# Minibinder interface with a DUF4871 domain-containing protein

The starting design is a 64-residue minibinder against a DUF4871 domain-containing protein from Streptosporangiaceae. All structures and binding outcomes here are computed, with no experiment behind them.

Target sequence: MRRTTALLACLAAAACTAPAATTTAGRTAPASPVPAAATPAATAATPATSGRAIKGGCGTGTIRTGAAPSWATEGAPPDTPYVVGTAGEVLGYLFVRPLRAGKPTSPSNKILWYVRQAGEEMRLTIHPRGADRPVVRATFPAAIGPGEIYPSTVDVPGPGCWTVEFAWGSRRDSVDLRYRR

Starting binder: MRRIVEITRREFIFYVFELLKKSDFDFSGPFDFFVGKEPLKVQVSPDKIVVFFVEDDKLYMEER

Structure prediction before any mutation:
Amino acid sequence: MRRTTALLACLAAAACTAPAATTTAGRTAPASPVPAAATPAATAATPATSGRAIKGGCGTGTIRTGAAPSWATEGAPPDTPYVVGTAGEVLGYLFVRPLRAGKPTSPSNKILWYVRQAGEEMRLTIHPRGADRPVVRATFPAAIGPGEIYPSTVDVPGPGCWTVEFAWGSRRDSVDLRYRR
Amino acid sequence: MRRIVEITRREFIFYVFELLKKSDFDFSGPFDFFVGKEPLKVQVSPDKIVVFFVEDDKLYMEER
């Protein structure tokens, strides 16, 4: 294989492959109080109204093309499919559709994440939509410079719709991704 | 012949996108490059390696 560069500094950084198996920690879903009228004037604009939806998403993870939010356009070709987190704080460009369960190679499950406010290590907690287990955890350091990107390989053990929860600094977001066998 | 050119962050990210589109390219990015400590070498074809590195807070690309 000609992945010499992937091993330039040694992979290690792709932590998502190693920890996949060890956790059974259930998701704590503080069903947040359901205040009556949904009022919270969401601070963030909801980019879900911009790009054209295309098939292949699931749950909250509608896949879109075009018209990505301005904070997620640096260097990005305009037609690369993407998903946006429900809080409008994370956007992921998809290079493989469909994503495949397991640990595929050539291609791997490549996603490039952008965040609206960067600078922090990003942690992912991933579980099947609507279920607490199994849980996959991964961490990714920020890339260089402002508007930092997070190159990732995001693998899950089985097919279905998976919820990805993001935490970096004090920020949180989530999005659903569909994986096929 | 080697060519070294200074590139912008936008250009670097664009190259990352182009590499990620290739079906046989698996990018897991060494952590040390993304914090500026080591060059990133990418085999882009059997005959070509592209090297990204940081020097004096500027980003460069070299084809080998």

The binder's first helix lies across target loop residues Glu74 to Pro77 and strand residues Tyr93, Leu112 and Tyr114. The loop after it hydrogen-bonds to target Ser108 and Lys110, and the second helix presents phenylalanines to target Pro141, Ala143 and Pro151. Each variant is built on and compared with the current lead, initially this design.

## 1. Ile13→Leu, Leu20→Val, Asp26→Glu

Ile13 contacts target Glu74, Gly75 and Ile149. Leu20 rests against target Phe95, Lys110 and Leu112, and Asp26 hydrogen-bonds to target Ser108. With these replacements introduced, predicted affinity falls. The variant has no reliable placement. Each change preserves chemical character, so shape or reach may matter somewhere among these positions.

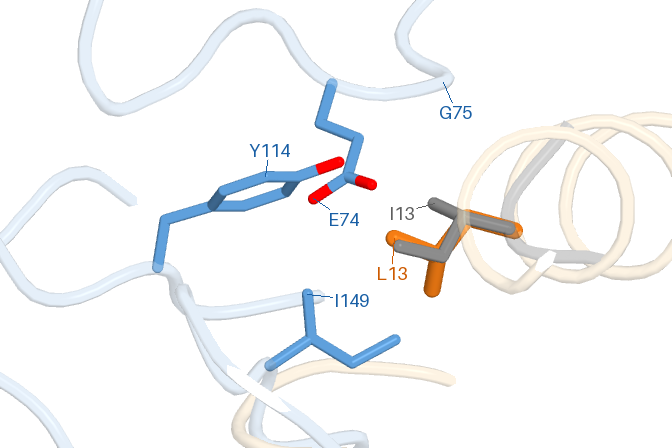
Ile13→Leu on the earlier pose near target Glu74, Gly75, Tyr114 and Ile149, with the old side chain gray, the new one orange and target residues blue. Here and below, any dashes link polar atoms that lie close in one sampled model; some don't hold up in repeat predictions, and the text doesn't count them.

## 2. Phe17→Met, Lys21→Arg, Leu59→Tyr

Phe17 sits in a pocket that includes target Pro77, Tyr93, Phe95, Leu112 and Tyr114. Lys21 grazes the pocket's rim, and Leu59 grazes target Ile144. With these replacements in place, predicted binding falls sharply. The complex cannot be modelled with confidence. Losing a flat ring from an aromatic pocket is a plausible cause, though it is not isolated.

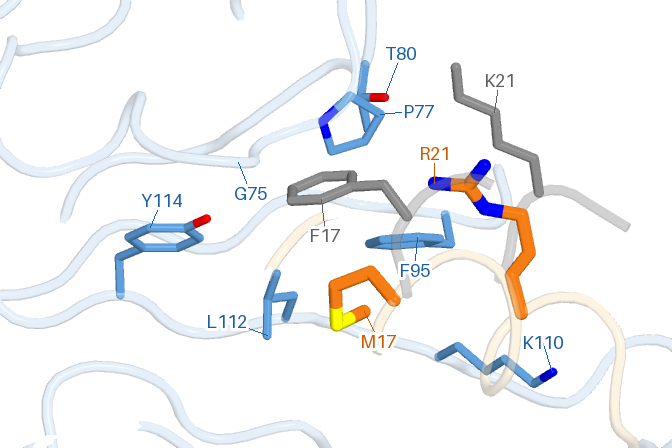
Phe17→Met and Lys21→Arg near target Pro77, Phe95, Leu112 and Tyr114.

## 3. Glu38→Met, Pro39→Met

Neither loop residue has a steady target contact. The binder is modified at both, and its predicted affinity holds about steady. Met38 reaches target Ala143 and Ile144, while Met39 stays free. The pose shifts, engaging binder Phe12 and Val16 but costing Phe14 and Phe34 their side-chain packing. Gains and losses may cancel, and the lead is unchanged.

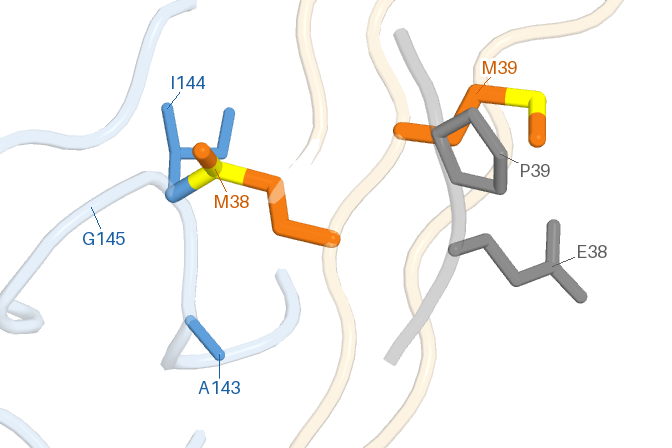
Glu38→Met and Pro39→Met near target Ala143, Ile144 and Gly145, with the old binder laid onto the new pose.

## 4. Phe17→Leu, Leu20→Lys

Phe17 and Leu20 share target Phe95 and Leu112, and Leu20 also lies against target Lys110. This variant is predicted to engage the target far less strongly than the current lead. No dependable pose emerges. Leucine probably fills the pocket less fully, while lysine would bring positive charge to a hydrophobic patch beside another lysine.

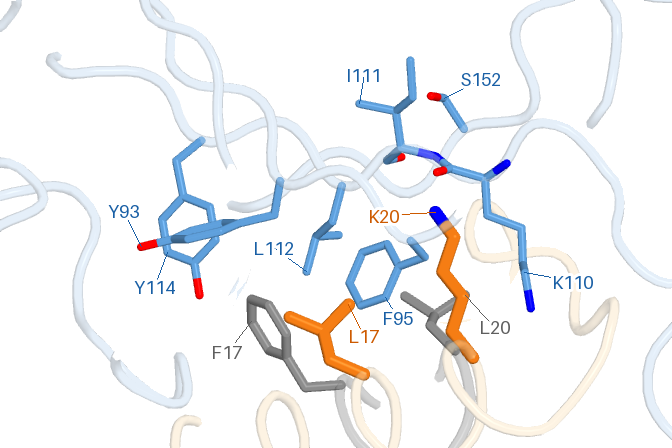
Phe17→Leu and Leu20→Lys on the earlier pose near target Tyr93, Phe95, Lys110 and Leu112.

## 5. Arg9→Glu, Leu20→Ile, Ser28→Tyr

Arg9 hydrogen-bonds to the backbone of target Ile144 and touches Gly145 and Pro146. Leu20 covers the patch by target Phe95, while Ser28 has no steady partner. With these replacements introduced, computed affinity drops. The binder's position becomes uncertain. Glutamate cannot donate arginine's hydrogen bond, and isoleucine branches closer to the backbone than leucine, so either could contribute.

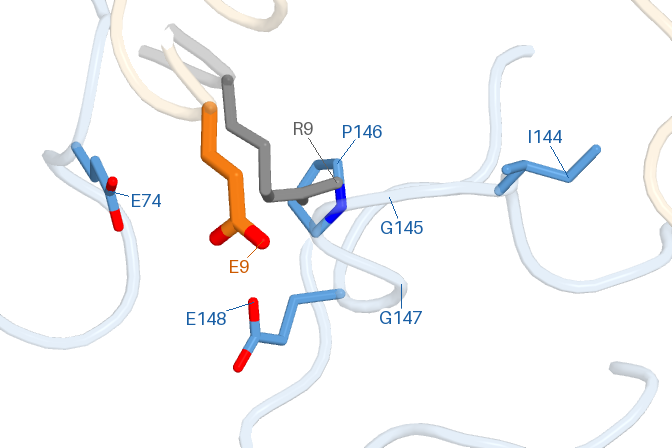
Arg9→Glu near target Glu74 and the Ile144 to Glu148 stretch.

## 6. Ile13→Val, Leu20→Lys, Phe27→Tyr

Ile13 meets target Gly75 and Ile149, Leu20 meets target Leu112 and Lys110, and Phe27 lies on target Pro151. With these replacements in place, predicted binding falls steeply. No trustworthy pose is found. Lysine at 20 is again a suspect, but the shorter valine and the added hydroxyl cannot be cleared.

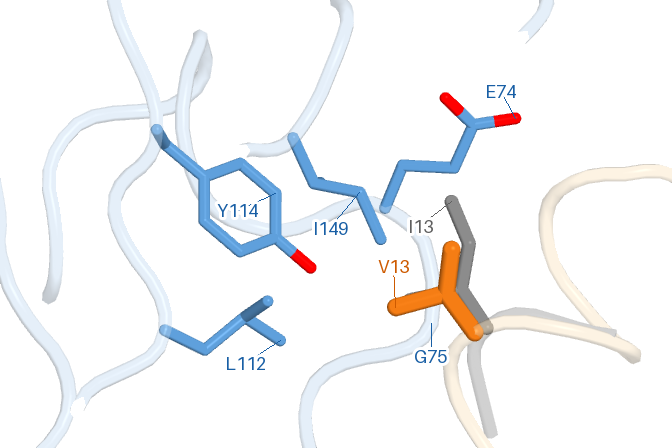
Ile13→Val on the earlier pose near target Glu74, Gly75, Tyr114 and Ile149.

## 7. Arg9→Lys, Leu20→Gln, Lys21→Val

Arg9 bonds to the target's Ile144 backbone, while Leu20 and, lightly, Lys21 touch target Phe95. Modified through these replacements, the binder loses predicted affinity. It adopts a different pose, with Val21 against target Phe95, Val96 and Pro107. Lys9 touches target Ile144 without the hydrogen bond, and Gln20 bonds to target Lys110 but leaves Phe95 and Leu112. The new contacts apparently do not repay those losses.

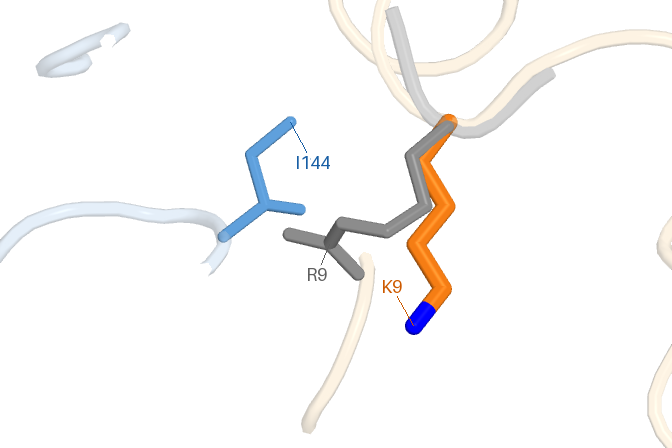
Arg9→Lys beside target Ile144, with the old binder laid onto the new pose.

## 8. Ile13→Arg, Asp26→Ala, Phe34→Met

Ile13 lies by target Glu74 and Ile149, Asp26 bonds to target Ser108, and Phe34 contacts target Ala143, Ile144 and Pro151. The variant is predicted to engage the target about as strongly as the current lead. In a shifted pose, Arg13 forms salt bridges with target Glu74 and Glu148, while Ala26 and Met34 only skim the surface. The charge pairing may offset the lost contacts. The replacements are not kept.

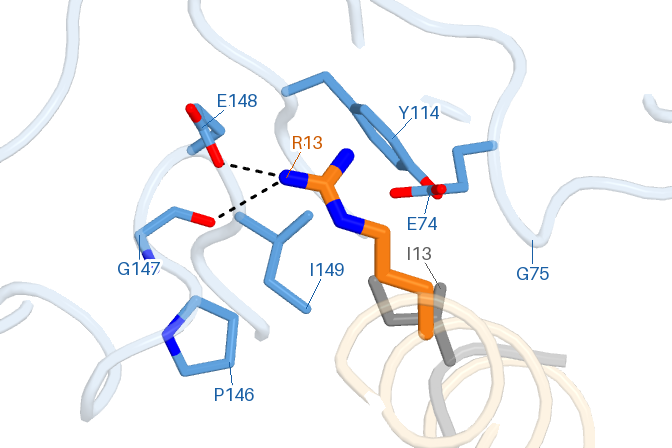
Ile13→Arg near target Glu74, Glu148 and Ile149.

## 9. Pro30→Phe, Phe34→Val

Pro30, in the second helix, has no steady target contact. Phe34 covers target Ala143 and Pro151 and shares a backbone hydrogen bond with target Ile144. With both replacements introduced, predicted affinity rises, and the variant becomes the current lead.

Phe30 lies against target Ile149 and Pro151. Val34 keeps the Ala143 and Ile144 contacts and adds a backbone bond to target Gly145. As the pose shifts, binder Ser23 takes over backbone bonding to target Lys110 from Lys22 and Phe25. Moving the ring one turn along the helix may cover this hydrophobic surface better, and removing proline may steady the helix.

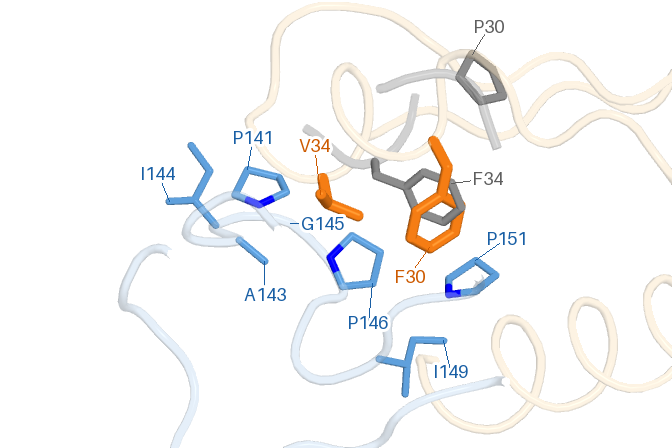
Pro30→Phe and Phe34→Val near target Ala143, Ile144, Gly145, Ile149 and Pro151.

## 10. Phe27→Ile, Ser28→Asp, Val35→Gln

Phe27 touches target Pro151, Val35 touches target Pro141, and Ser28 has no steady partner. With these replacements in place, predicted binding rises greatly, and all three join the current lead.

Ile27 contacts target Gly26, Pro151 and Ser152. Asp28 touches target Thr24 and forms a salt bridge with target Arg27, while Gln35 stays on Pro141. Binder Phe25 and Phe31 gain target Pro151, and Phe31 also reaches target Ala25, although binder Asp24 loses contacts. Recruiting the target's Thr24 to Arg27 loop likely helps, but no single replacement can be credited.

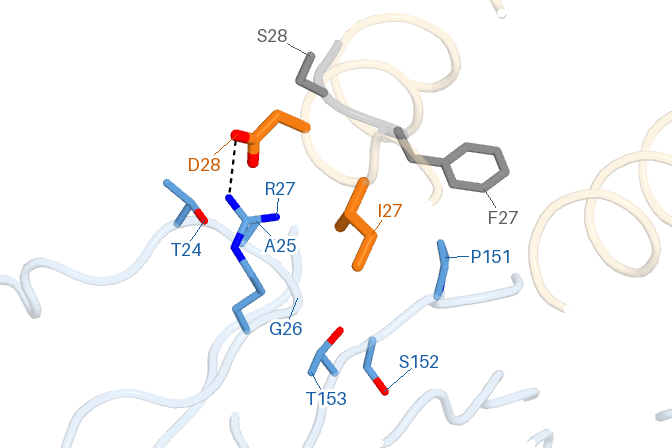
Phe27→Ile and Ser28→Asp near target Thr24 to Arg27 and Pro151, with the old binder laid onto the new pose.

## 11. Phe14→Tyr, Phe25→Gly

Phe14 rests on target Gly75 and Pro77, and Phe25 on target Pro151. Altered through these replacements, the binder suffers a large fall in predicted affinity. Tyr14 only brushes target Gly75, and Gly25 only brushes target Lys110. Binder Asp28 loses its salt bridge, and Phe31 loses target Ala25. Glycine removes a ring and adds flexibility, which may unsettle the neighbouring helix, though tyrosine could share the blame.

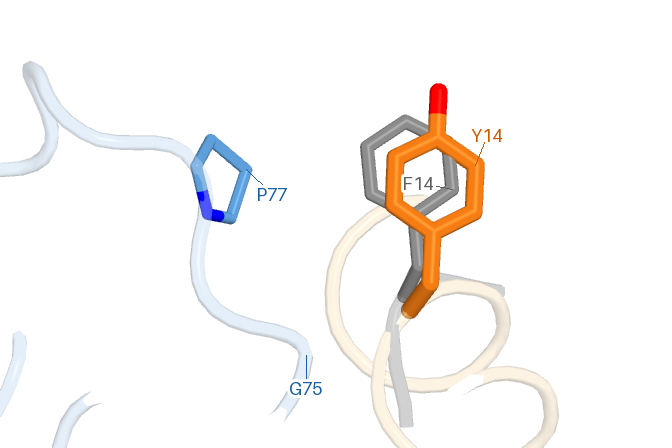
Phe14→Tyr beside target Gly75 and Pro77.

## 12. Arg9→Gln, Phe17→Met, Gln35→Trp

In the current lead, Arg9 forms a salt bridge with target Glu74. Phe17 fills the aromatic pocket, and Gln35 touches target Pro141. This variant is expected to engage the target much less strongly than the lead. Its placement is unresolved. Losing the charge and the ring could each hurt, and tryptophan's own effect is unknown.

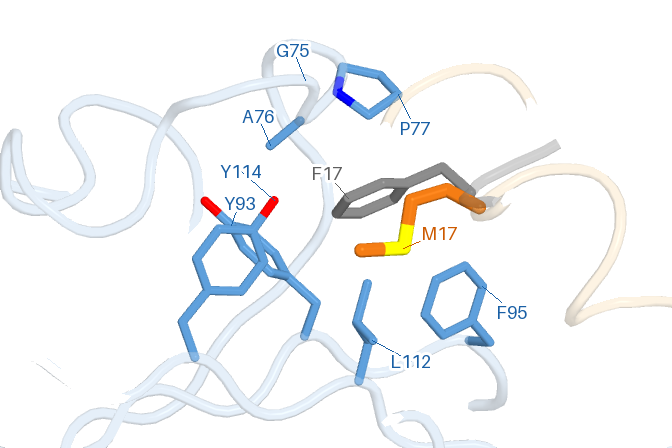
Phe17→Met on the earlier pose near target Tyr93, Phe95, Leu112 and Tyr114.

## 13. Arg10→Glu, Phe14→Ser

Arg10 touches target Glu74 and makes a backbone hydrogen bond with it, while Phe14 lies on target Gly75 and Pro77. With both replacements introduced, computed affinity stays about level, so the lead stands. Glu10 keeps the same contacts despite its reversed charge, and Ser14 hydrogen-bonds to the backbone of target Gly75. Neither original side chain appears essential.

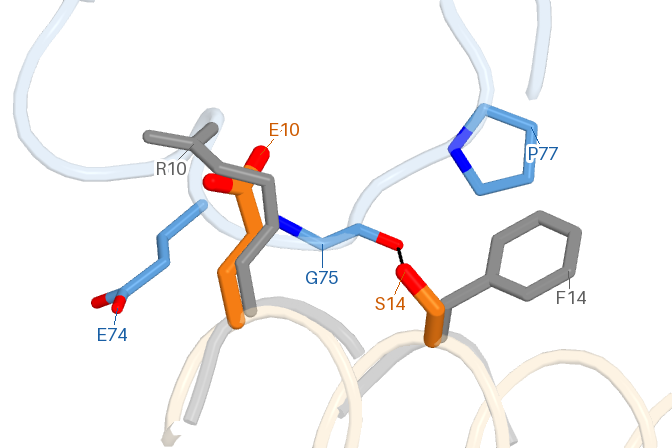
Arg10→Glu and Phe14→Ser near target Glu74, Gly75 and Pro77.

## 14. Leu20→Lys, Asp24→Glu, Asp28→Glu

Leu20 sits against target Phe95, Lys110 and Leu112. Asp24 grazes target Ser108, and Asp28 pairs with target Arg27. With these replacements in place, predicted binding falls heavily. No convincing complex forms in the model. Both acids keep their charge, which points toward Lys20, present in other large losses, although the longer Glu28 could also disturb the salt bridge.

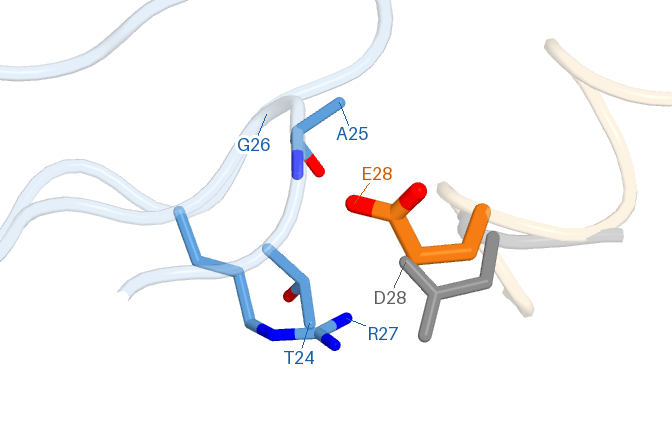
Asp28→Glu on the earlier pose near target Thr24, Ala25, Gly26 and Arg27.

## 15. Arg9→Asn, Arg10→Met

Both arginines contact target Glu74, Arg9 by a salt bridge and Arg10 partly through a backbone hydrogen bond. Modified through these replacements, the binder loses much predicted affinity. Asn9 touches target Pro146 instead, and Met10 stays against Glu74 without the hydrogen bond. Binder Asp28 and Phe31 also lose target Arg27 and Ala25, a distant effect that the local contacts do not explain. Since position 10 tolerates glutamate, losing Arg9 is the likelier cause.

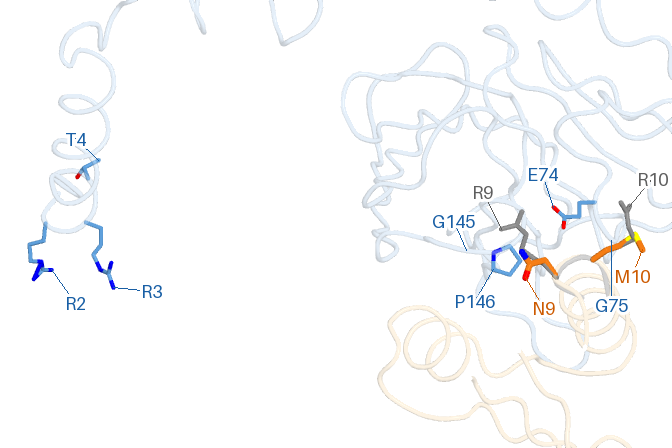
Arg9→Asn and Arg10→Met near target Glu74, Gly75, Gly145 and Pro146.

## What the predictions favor

The best design is variant 10, carrying Phe27→Ile, Ser28→Asp, Pro30→Phe, Phe34→Val and Val35→Gln. It has a confidently modelled interface and is predicted to bind far better than the start.

Final binder: MRRIVEITRREFIFYVFELLKKSDFDIDGFFDFVQGKEPLKVQVSPDKIVVFFVEDDKLYMEER

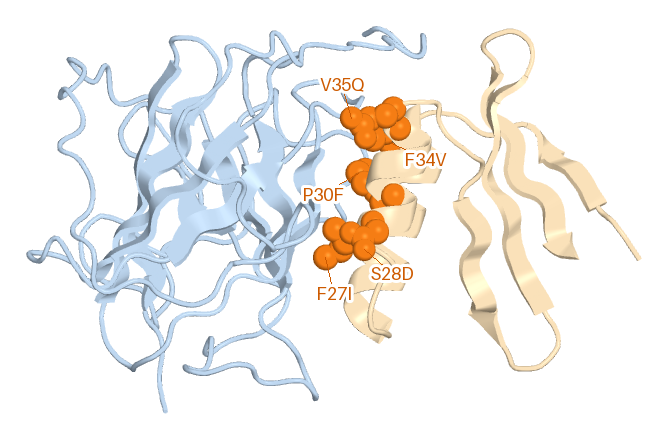
The final complex, with the target pale blue, the binder pale orange and side chains that differ from the start as orange spheres.

On the first helix, the predictions favor an aromatic ring at 17 for the target's Tyr93, Phe95 and Tyr114 pocket, leucine at 20 against target Leu112 and Lys110, and arginine at 9 opposite target Glu74. Positions 10 and 14 appear more tolerant, and 13 accommodates arginine as well as isoleucine in one combination.

The preceding loop and the second helix's own face make up the other half of the interface. Here the predictions favor hydrophobic Phe25, Ile27, Phe30 and Phe31 around target Pro151, a compact valine at 34, and aspartate at 28 facing target Arg27.

They disfavor non-aromatic residues at 17, lysine or other substitutes at 20, replacing Arg9, and glycine at 25. Every replacement was tested alongside others, so these preferences remain inferences, best supported at 9, 17 and 20, where the pattern recurs.